The target is the molecular chaperone DnaK from Rhodobacterales, possibly a single domain of it: METKFAKYKKLIELQLENLTAEDALGQNAQKIVNLDQQSIGRLSRMDALQSQAMAHAQQRRRDTQKKLLKAALERLKDKEFGYCYDCGDQIDEARLLANPIVLKCMSCLI

The starting binder is an antibody Fv, numbered sequentially along each chain: VH: QVQLVQSGAEVKKPGASVKVSCKASGYTFIRYEINWVRQAPGQGLEWIGWIHLNKDLAKYNEKFKGRVTMTRDTSISTAYMELSRLRSDDTAVYYCATDGDEPGPRIDYWGQGTLVTVSS VL: DIQMTQSPSSLSASVGDRVTITCKASQNVYPYLAWFQQKPGKAPKALIYSADDLHSGVPSRFSGSGSGTDFTLTISSLQPEDFATYYCQQYNSTSQTFGQGTKLEIK

In silico complex, binder last:
């Protein structure tokens, strides 16, 4: 029988791997938006700048998510994962499976 | 937008108690944790504790344990902090502040502060 | 409890200068570290959370960095409205602690 430790460790590591793969795709989008302004019309230039801004925002979101996933992995190693920061109760497994970075149970959020 | 409005300034004598209120208002995805922080004149910020607005759960800084009581009235979205056996070094501005969203800061939006002056 | 030590206690700088303020925790608090700005007579205002995430509406000249026990707030080009006292705060534990503050004076 696979332990809850191994189950959540696999979940977190898979999410980190997926974010690393998305970084490679996002870097390509950021590179592609380096513009030759004289060969592209004003409207196309505005679309390209909007795409670059979106790619940078997505990179920032991924960086934050990776940071918090690594912190969740440390809590797992320290036997502190899955317990509410405020009340100490176990966090519902469905909530942890959907989002392993959460620190509080639903009753302490509502 | 979340808004925290605190009760007005108070002047107390040593040995008395003070009860500061903090009313939350505004549309929100419900935040029910209120932090209390104080700042003595010319000094830094000092965390007192937090209380949930809809759950009987609170955490106190050990420095204040035994003199501070936090309560709430969820029907009017109001938190209270009562500090007893006041001393002159309890003179400070007392702030309430909301907990931040996950993943965010645990202290995010601040009330305007309540000056409590303790003097003979 | 986790102790938070800021340095320097105060500093003076000119408009346009790059300013750094450091914060040291007695144990690992990464990434649960925030920075606040407080102007005289006002409540503190959140600048940075999760060590390096910029709070909404905060100018991009503010940035946070660090990990483990050592953290830095940087203002890349100081503006007149940035004179204030700055506090770091750990929220790695349910008992939260602030640094003692750093007063930034504009020359």
């Amino acid at each position: 029988m696979e332990t809850k430790f191994a189950k959540y460790k696999k979940l977190i590591e898979l999410q980190l791997e997926n974010l690393t793969a998305e970084d490679a795709l996002g870097q390509n989008a950021q590179k592609i938006v380096n513009l030759d302004q004289q060969s592209i019309g004003r409207l196309s230039r505005m679309d390209a700048l909007q795409s670059q801004a979106m790619a940078h925002a997505q990179q920032r979101r991924r960086d934050t998510q990776k940071k918090l996933l690594k912190a969740a992995l440390e809590r797992l190693k320290d036997k502190e994962f899955g317990y509410c920061y405020d009340c100490g109760d176990q966090i519902d497994e469905a909530r942890l499976l959907a989002n392993p970075i959460v620190l509080k149970c639903m009753s302490c959020l509502i | 937008q979340v808004q925290l409005v605190q009760s007005g300034a108070e002047v107390k004598k040593p040995g008395a108690s003070v009860k500061v209120s903090c009313k939350a208002s505004g549309y929100t995805f419900i935040r029910y944790e209120i932090n209390w922080v104080r700042q003595a004149p010319g000094q830094g910020l000092e965390w007192i504790g937090w209380i949930h607005l809809n759950k009987d759960l609170a955490k106190y800084n050990e420095k204040f344990k035994g003199r501070v009581t936090m309560t709430r009235d969820t029907s009017i979205s109001t938190a209270y902090m009562e500090l007893s056996r006041l001393r002159s070094d309890d003179t400070a501005v007392y702030y309430c502040a909301t907990d931040g969203d996950e993943p965010g800061p645990r202290i995010d939006y601040w009330g305007q502060g309540t000056l409590v002056t303790v003097s003979s | 409890d986790i102790q938070m030590t800021q340095s320097p206690s105060s500093l003076s700088a000119s408009v346009g200068d790059r300013v750094t303020i450091t914060c040291k925790a007695s144990q690992n608090v990464y990434p649960y570290l925030a920075w606040f700005q407080q102007k005289p007579g006002k409540a503190p205002k959140a600048l940075i959370y999760s060590a390096d995430d910029l709070h909404s509406g905060v100018p991009s000249r503010f940035s946070g960095s660090g990990s483990g026990t050592d953290f830095t707030l940087t203002i890349s080009s100081l503006q007149p409205e940035d004179f204030a006292t700055y506090y770091c705060q750990q929220y790695n534990s349910t008992s939260q602690t602030f640094g003692q503050g750093t007063k930034l004076e504009i020359k």

The site combines a helical stretch, running from target Thr64 to Asp78, with loops carrying Tyr85, Asp86, Leu103 and Lys104 and a short helix around Cys108. The light chain faces the helical stretch and Tyr85, while the heavy chain covers Asp86, Lys104 and Cys108. All structures and binding effects here are model predictions, and experiments might show something different.

The first variant is heavy-chain D99N + light-chain D53T. Asp99 forms a salt bridge with target Lys104, while Asp53 pairs with Lys67 and hydrogen-bonds to Thr64. Predicted affinity falls sharply, and no reliable binding pose emerges. Both substitutions remove a negative charge facing a lysine, so either could be responsible.

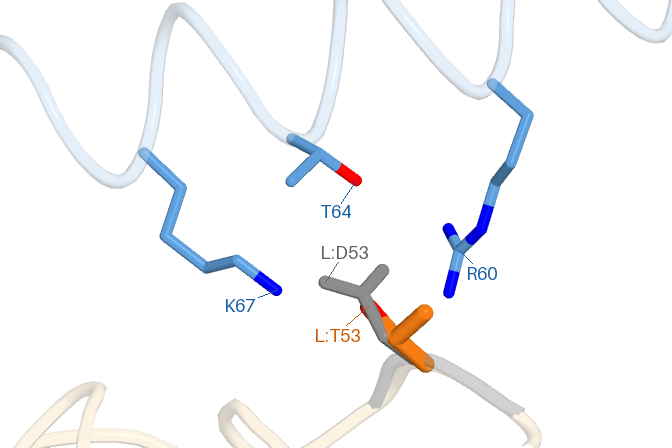
Light-chain D53T is overlaid on the earlier pose near target Arg60, Thr64 and Lys67, with the old side chain gray, the new one orange and target residues blue. In every panel, a dashed line is a polar contact in that particular model; the discussion ignores those that don't recur across predictions.

Next comes heavy-chain L57M + light-chain Y32M. Leu57 rests against target Asp86 and Cys87; Tyr32 lies on Ala71 and Leu103 and hydrogen-bonds to Arg75. The pair is predicted to be very damaging, leaving the complex uncertain. Methionine lacks tyrosine's ring and hydroxyl, a plausible cause, though the change at 57 may contribute.

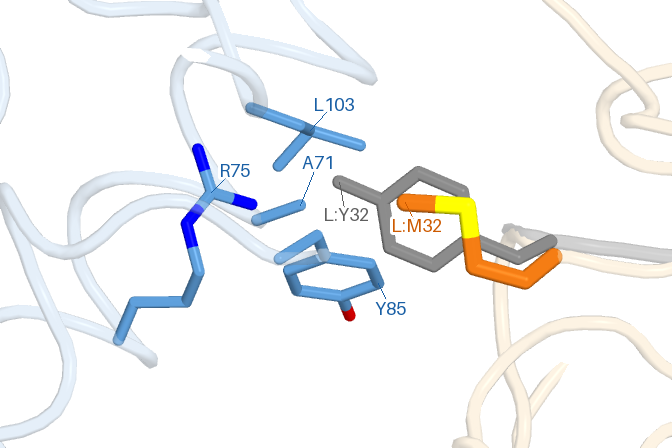
Light-chain Y32M is placed on the earlier pose beside target Ala71, Arg75, Tyr85 and Leu103.

Heavy-chain Y32N + light-chain Y32F + light-chain S50D alters both chains at position 32. The heavy-chain tyrosine has no lasting target contact, the light-chain one bonds to Arg75, and Ser50 makes a backbone hydrogen bond with Lys67. This variant is predicted to bind much worse and cannot be placed confidently. Phenylalanine cannot keep the Arg75 bond, and Asp50 may crowd an already acidic loop with more charge.

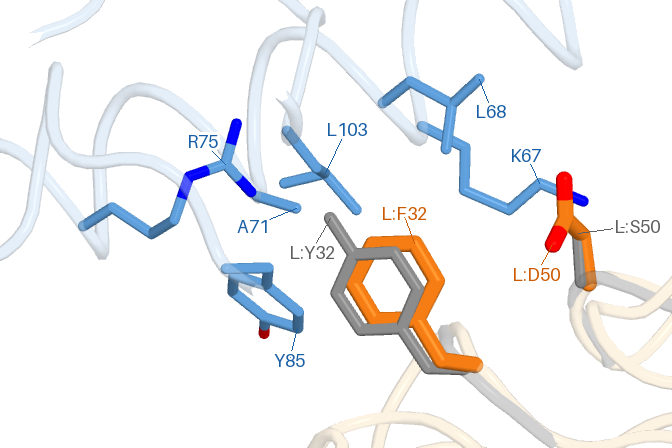
Light-chain Y32F + S50D is overlaid on the earlier pose with target Lys67, Leu68, Ala71, Arg75, Tyr85 and Leu103.

Light-chain Q96P replaces a CDR-L3 glutamine that makes no steady contact with the target. Predicted affinity rises, and this becomes the working design. Proline makes no steady contact either, so the interface does not explain the gain; it may stiffen the loop in a useful shape.

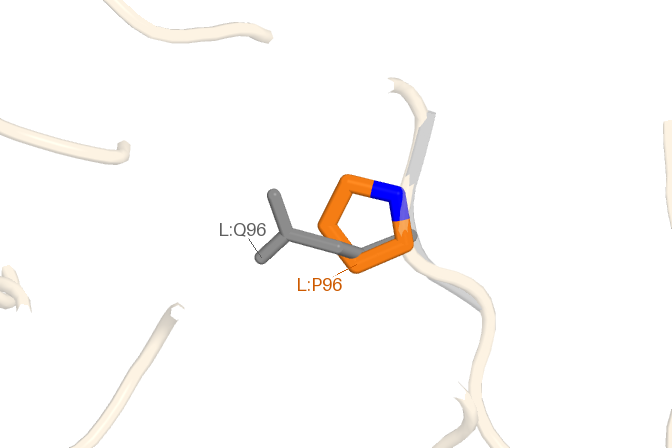
Light-chain Q96P is shown with no target residue near enough to draw.

In heavy-chain F29Y + light-chain D52E, Phe29 has no persistent target contact, whereas Asp52 forms a salt bridge with Lys67. Binding is predicted to be far worse, with no dependable pose. Glutamate's extra length may misplace the charge, or the added hydroxyl at 29 may disturb packing within the antibody.

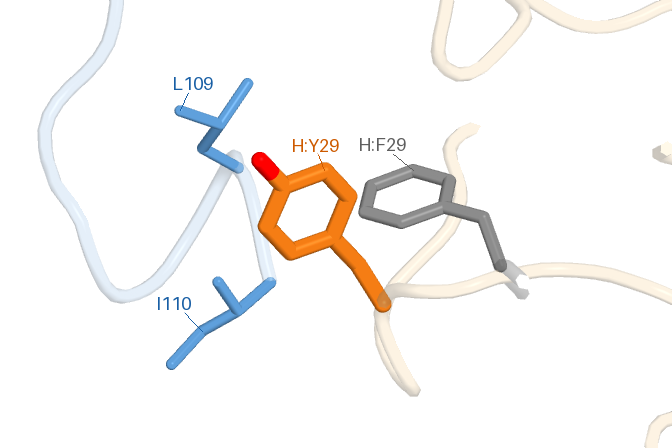
Heavy-chain F29Y is laid onto the earlier pose near target Leu109 and Ile110.

Heavy-chain N54D + K55D changes neighbors in CDR-H2. Asn54 grazes target Ile110, and Lys55 hydrogen-bonds to Ser107 while lying against Cys108. Predicted affinity falls steeply, and the pose is unresolved. Short aspartate probably cannot match lysine's reach, and the new charges may repel nearby target Asp86.

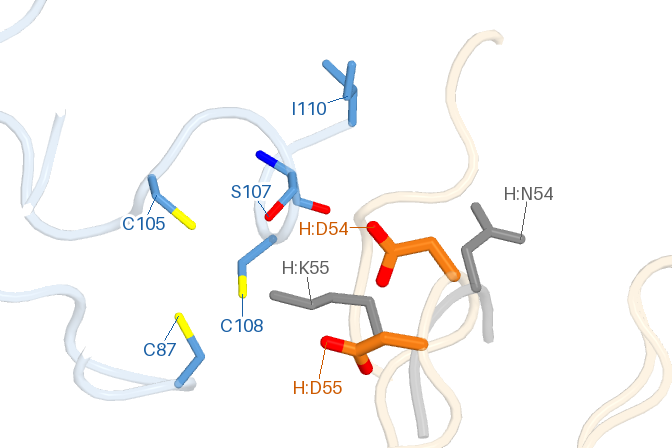
Heavy-chain N54D + K55D is superimposed on the earlier pose by target Cys87, Cys105, Ser107, Cys108 and Ile110.

Heavy-chain W50Y + heavy-chain K55I + light-chain S50Y replaces the tryptophan resting on target Asp86, the lysine bonded to Ser107 and the serine beside Lys67. The combination is predicted to be severely damaging and yields no trustworthy complex. Isoleucine has no side-chain donor for Ser107, and tyrosine may be too bulky for the serine's place, but the effects cannot be separated.

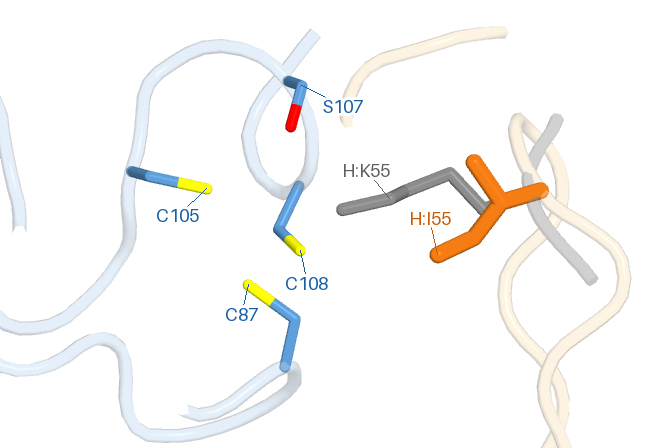
Heavy-chain K55I is set on the earlier pose near target Cys87, Cys105, Ser107 and Cys108.

Light-chain S50R + D52T changes Ser50 and Asp52, both partners of target Lys67. The variant is predicted to bind far worse, without a convincing pose. Removing an acid and adding a base beside this lysine probably turns attraction into repulsion.

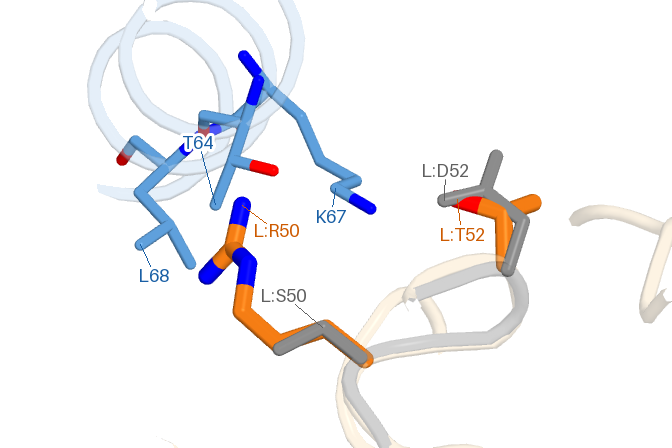
Light-chain S50R + D52T is overlaid on the earlier pose with target Thr64, Lys67 and Leu68.

Light-chain Y32H stands alone. In the working design, Tyr32 nestles against target Leu68, Ala71 and Leu103 and bonds to Arg75. Predicted affinity drops heavily, and the placement becomes unreliable. Histidine is aromatic, but probably too small and polar to cover this hydrophobic patch while reaching the arginine.

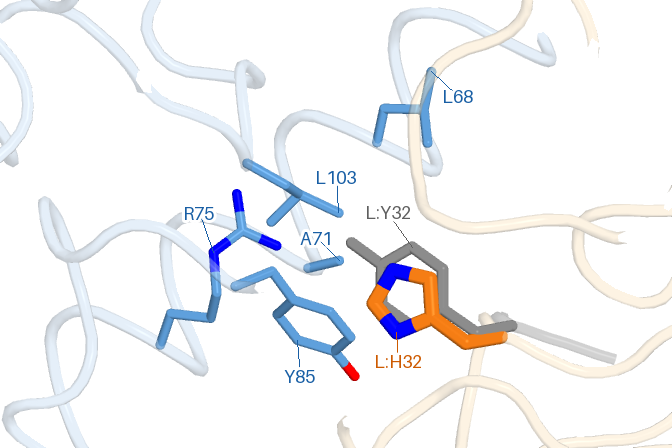
Light-chain Y32H is shown with target Leu68, Ala71, Arg75, Tyr85 and Leu103.

Light-chain Y32Q replaces the same tyrosine with a flexible amide. It is predicted to be highly damaging, again with no settled pose. Glutamine can hydrogen-bond but has no ring. Taken with the other replacements here, this suggests that the site needs both a broad nonpolar face and a well-placed hydroxyl.

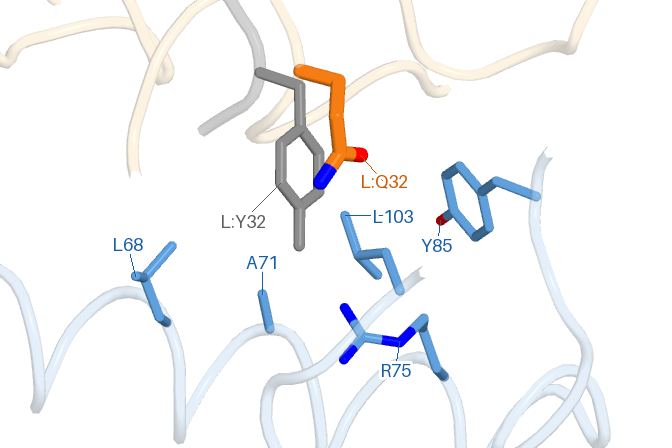
Light-chain Y32Q is shown with target Leu68, Ala71, Arg75, Tyr85 and Leu103.

Heavy-chain D99N + light-chain N92V alters the aspartate paired with target Lys104 and an asparagine that now only brushes Tyr85. Predicted affinity falls. The pose shifts: Val92 makes a backbone hydrogen bond with Tyr85, but Asn99 hardly reaches Lys104, and heavy-chain Arg106 loses its salt bridge to Asp86. The lost charge pairs probably outweigh the gain. D99N also appears in the first variant, whose larger predicted loss hints that Asp53 matters too.

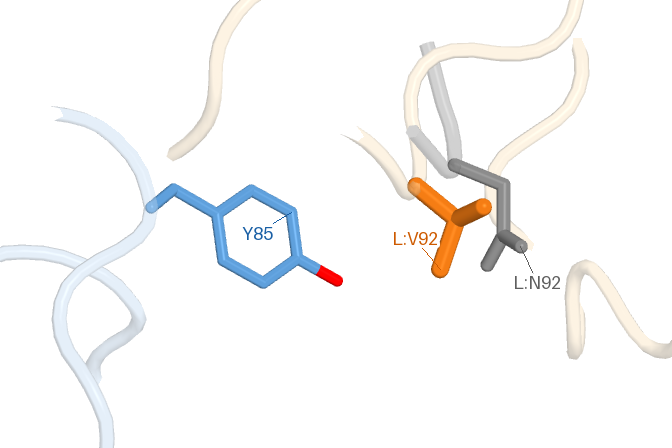
Light-chain N92V is shown beside target Tyr85.

In light-chain Y30R + T94N, Tyr30 leans on target Lys67 and Thr94 on Tyr85. The pair is predicted to be strongly advantageous and joins the working design. Arg30 lies along Glu74 and Arg75, forming salt bridges with Glu74, Asp78 and Glu80, while Asn94 hydrogen-bonds to the Tyr85 backbone. Light-chain Asn28 also gains a bond to Glu74, although heavy-chain Arg106 lets go of Asp86. Arginine's long reach and broad charged tip suit an acidic cluster, which likely helps, but neither substitution is tested alone.

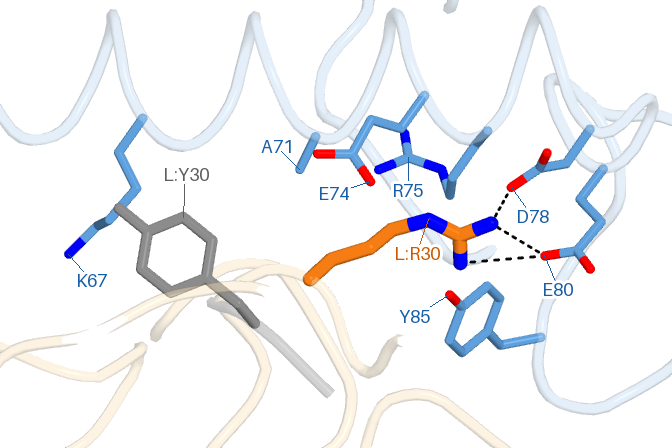
Light-chain Y30R is shown among target Lys67, Ala71, Glu74, Arg75, Asp78, Glu80 and Tyr85.

The next variant is heavy-chain E33N + P103I + R106Y. Glu33 pairs with target Lys104 but sits close to the like-charged Asp86. Pro103 skims Leu68 and Ile101, and Arg106 now has no stable contact. The variant is predicted to bind better, so all three substitutions are kept. Asn33 hydrogen-bonds to Asp86, Ile103 packs against Ile101, and Tyr106 stays uninvolved. Relieving repulsion and adding hydrophobic contact may together repay the lost salt bridge.

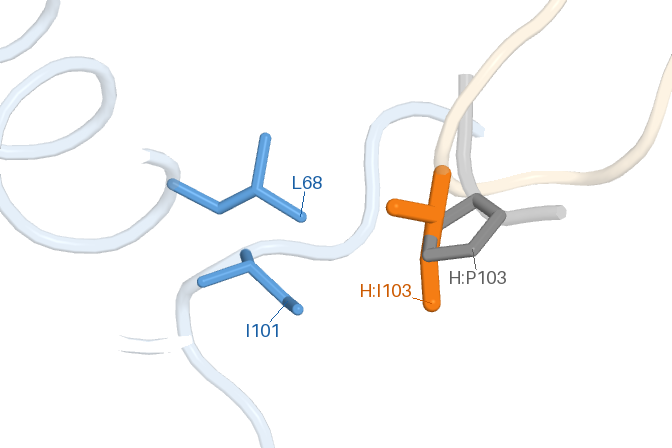
Heavy-chain P103I is shown with target Leu68 and Ile101.

Heavy-chain R31L + L57Q + D101K replaces an arginine resting on target Leu109, the leucine against Asp86 and Cys87, and an aspartate at the fringe of Lys104. Binding is predicted to be worse. Leu31 touches Ile110, and Lys101 contacts Leu109 and makes a backbone bond with Lys104, but Gln57 loses touch with the target. Heavy-chain His52 also loses its bond to Asp86, and heavy-chain Glu102 its backbone pairing with Leu103. The peripheral gains probably fail to offset these central losses.

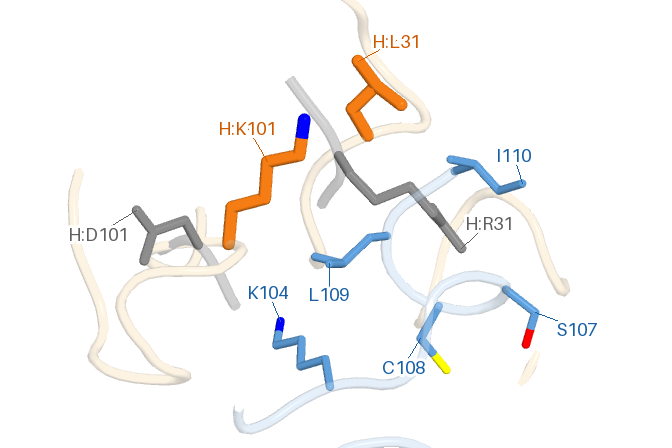
Heavy-chain R31L + D101K is shown with target Lys104, Ser107, Cys108, Leu109 and Ile110.

Light-chain D53Q + N92L changes the aspartate that engages target Thr64 and Lys67, and the asparagine just touching Tyr85. Predicted affinity falls a long way. Gln53 keeps the Thr64 contacts but loses the salt bridge, and Leu92 remains marginal. Heavy-chain Glu102 gains a salt bridge to Arg95, while hydrogen bonds to Asp86 and Glu74 vanish. As with D53T, the missing charge is a likely cause, though neither is tested in isolation.

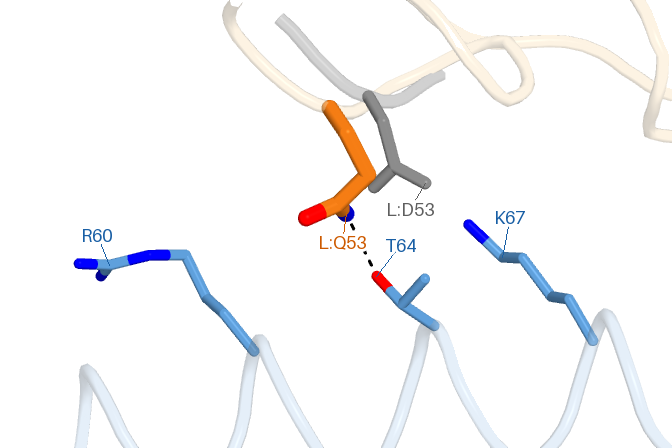
Light-chain D53Q is shown with target Arg60, Thr64 and Lys67.

The best design overall carries heavy-chain E33N + P103I + R106Y and light-chain Y30R + T94N + Q96P. It has a confidently modelled interface and is predicted to bind far better than the start: VH: QVQLVQSGAEVKKPGASVKVSCKASGYTFIRYNINWVRQAPGQGLEWIGWIHLNKDLAKYNEKFKGRVTMTRDTSISTAYMELSRLRSDDTAVYYCATDGDEIGPYIDYWGQGTLVTVSS VL: DIQMTQSPSSLSASVGDRVTITCKASQNVRPYLAWFQQKPGKAPKALIYSADDLHSGVPSRFSGSGSGTDFTLTISSLQPEDFATYYCQQYNSNSPTFGQGTKLEIK

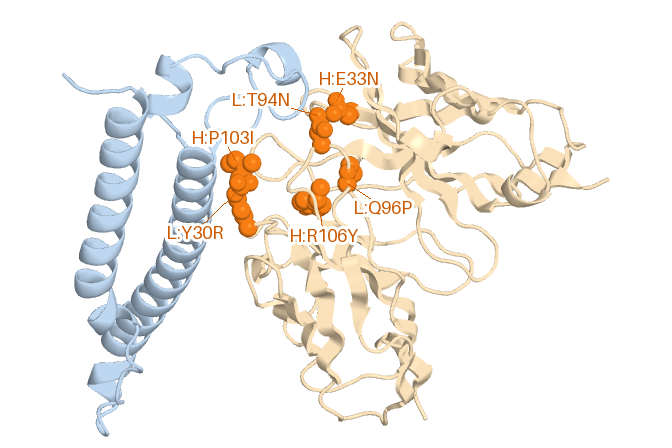
The final complex shows the target in pale blue, the binder in pale orange and the side chains that differ from the start as orange spheres.

The predictions favor a binder that complements each patch of this target. The clearest evidence is for light-chain Tyr32, spanning target Ala71, Leu103 and Arg75, and for light-chain Pro96, which seems to act indirectly. Combined substitutions point to aspartates at light-chain 52 and 53 for Lys67 and at heavy-chain 99 for Lys104, with arginine at light-chain 30 for the Glu74, Asp78 and Glu80 cluster. They also favor neutral hydrogen-bond donors at heavy-chain 33 for Asp86 and light-chain 94 for the Tyr85 backbone, and a hydrophobic side chain at heavy-chain 103 for Ile101. Heavy-chain Trp50, His52, Lys55 and Leu57 are best retained around Asp86 and Cys108. The changes to avoid are replacing light-chain Tyr32, neutralizing the acids that face the lysines, placing bulk or charge at light-chain 50, and making CDR-H2 more acidic.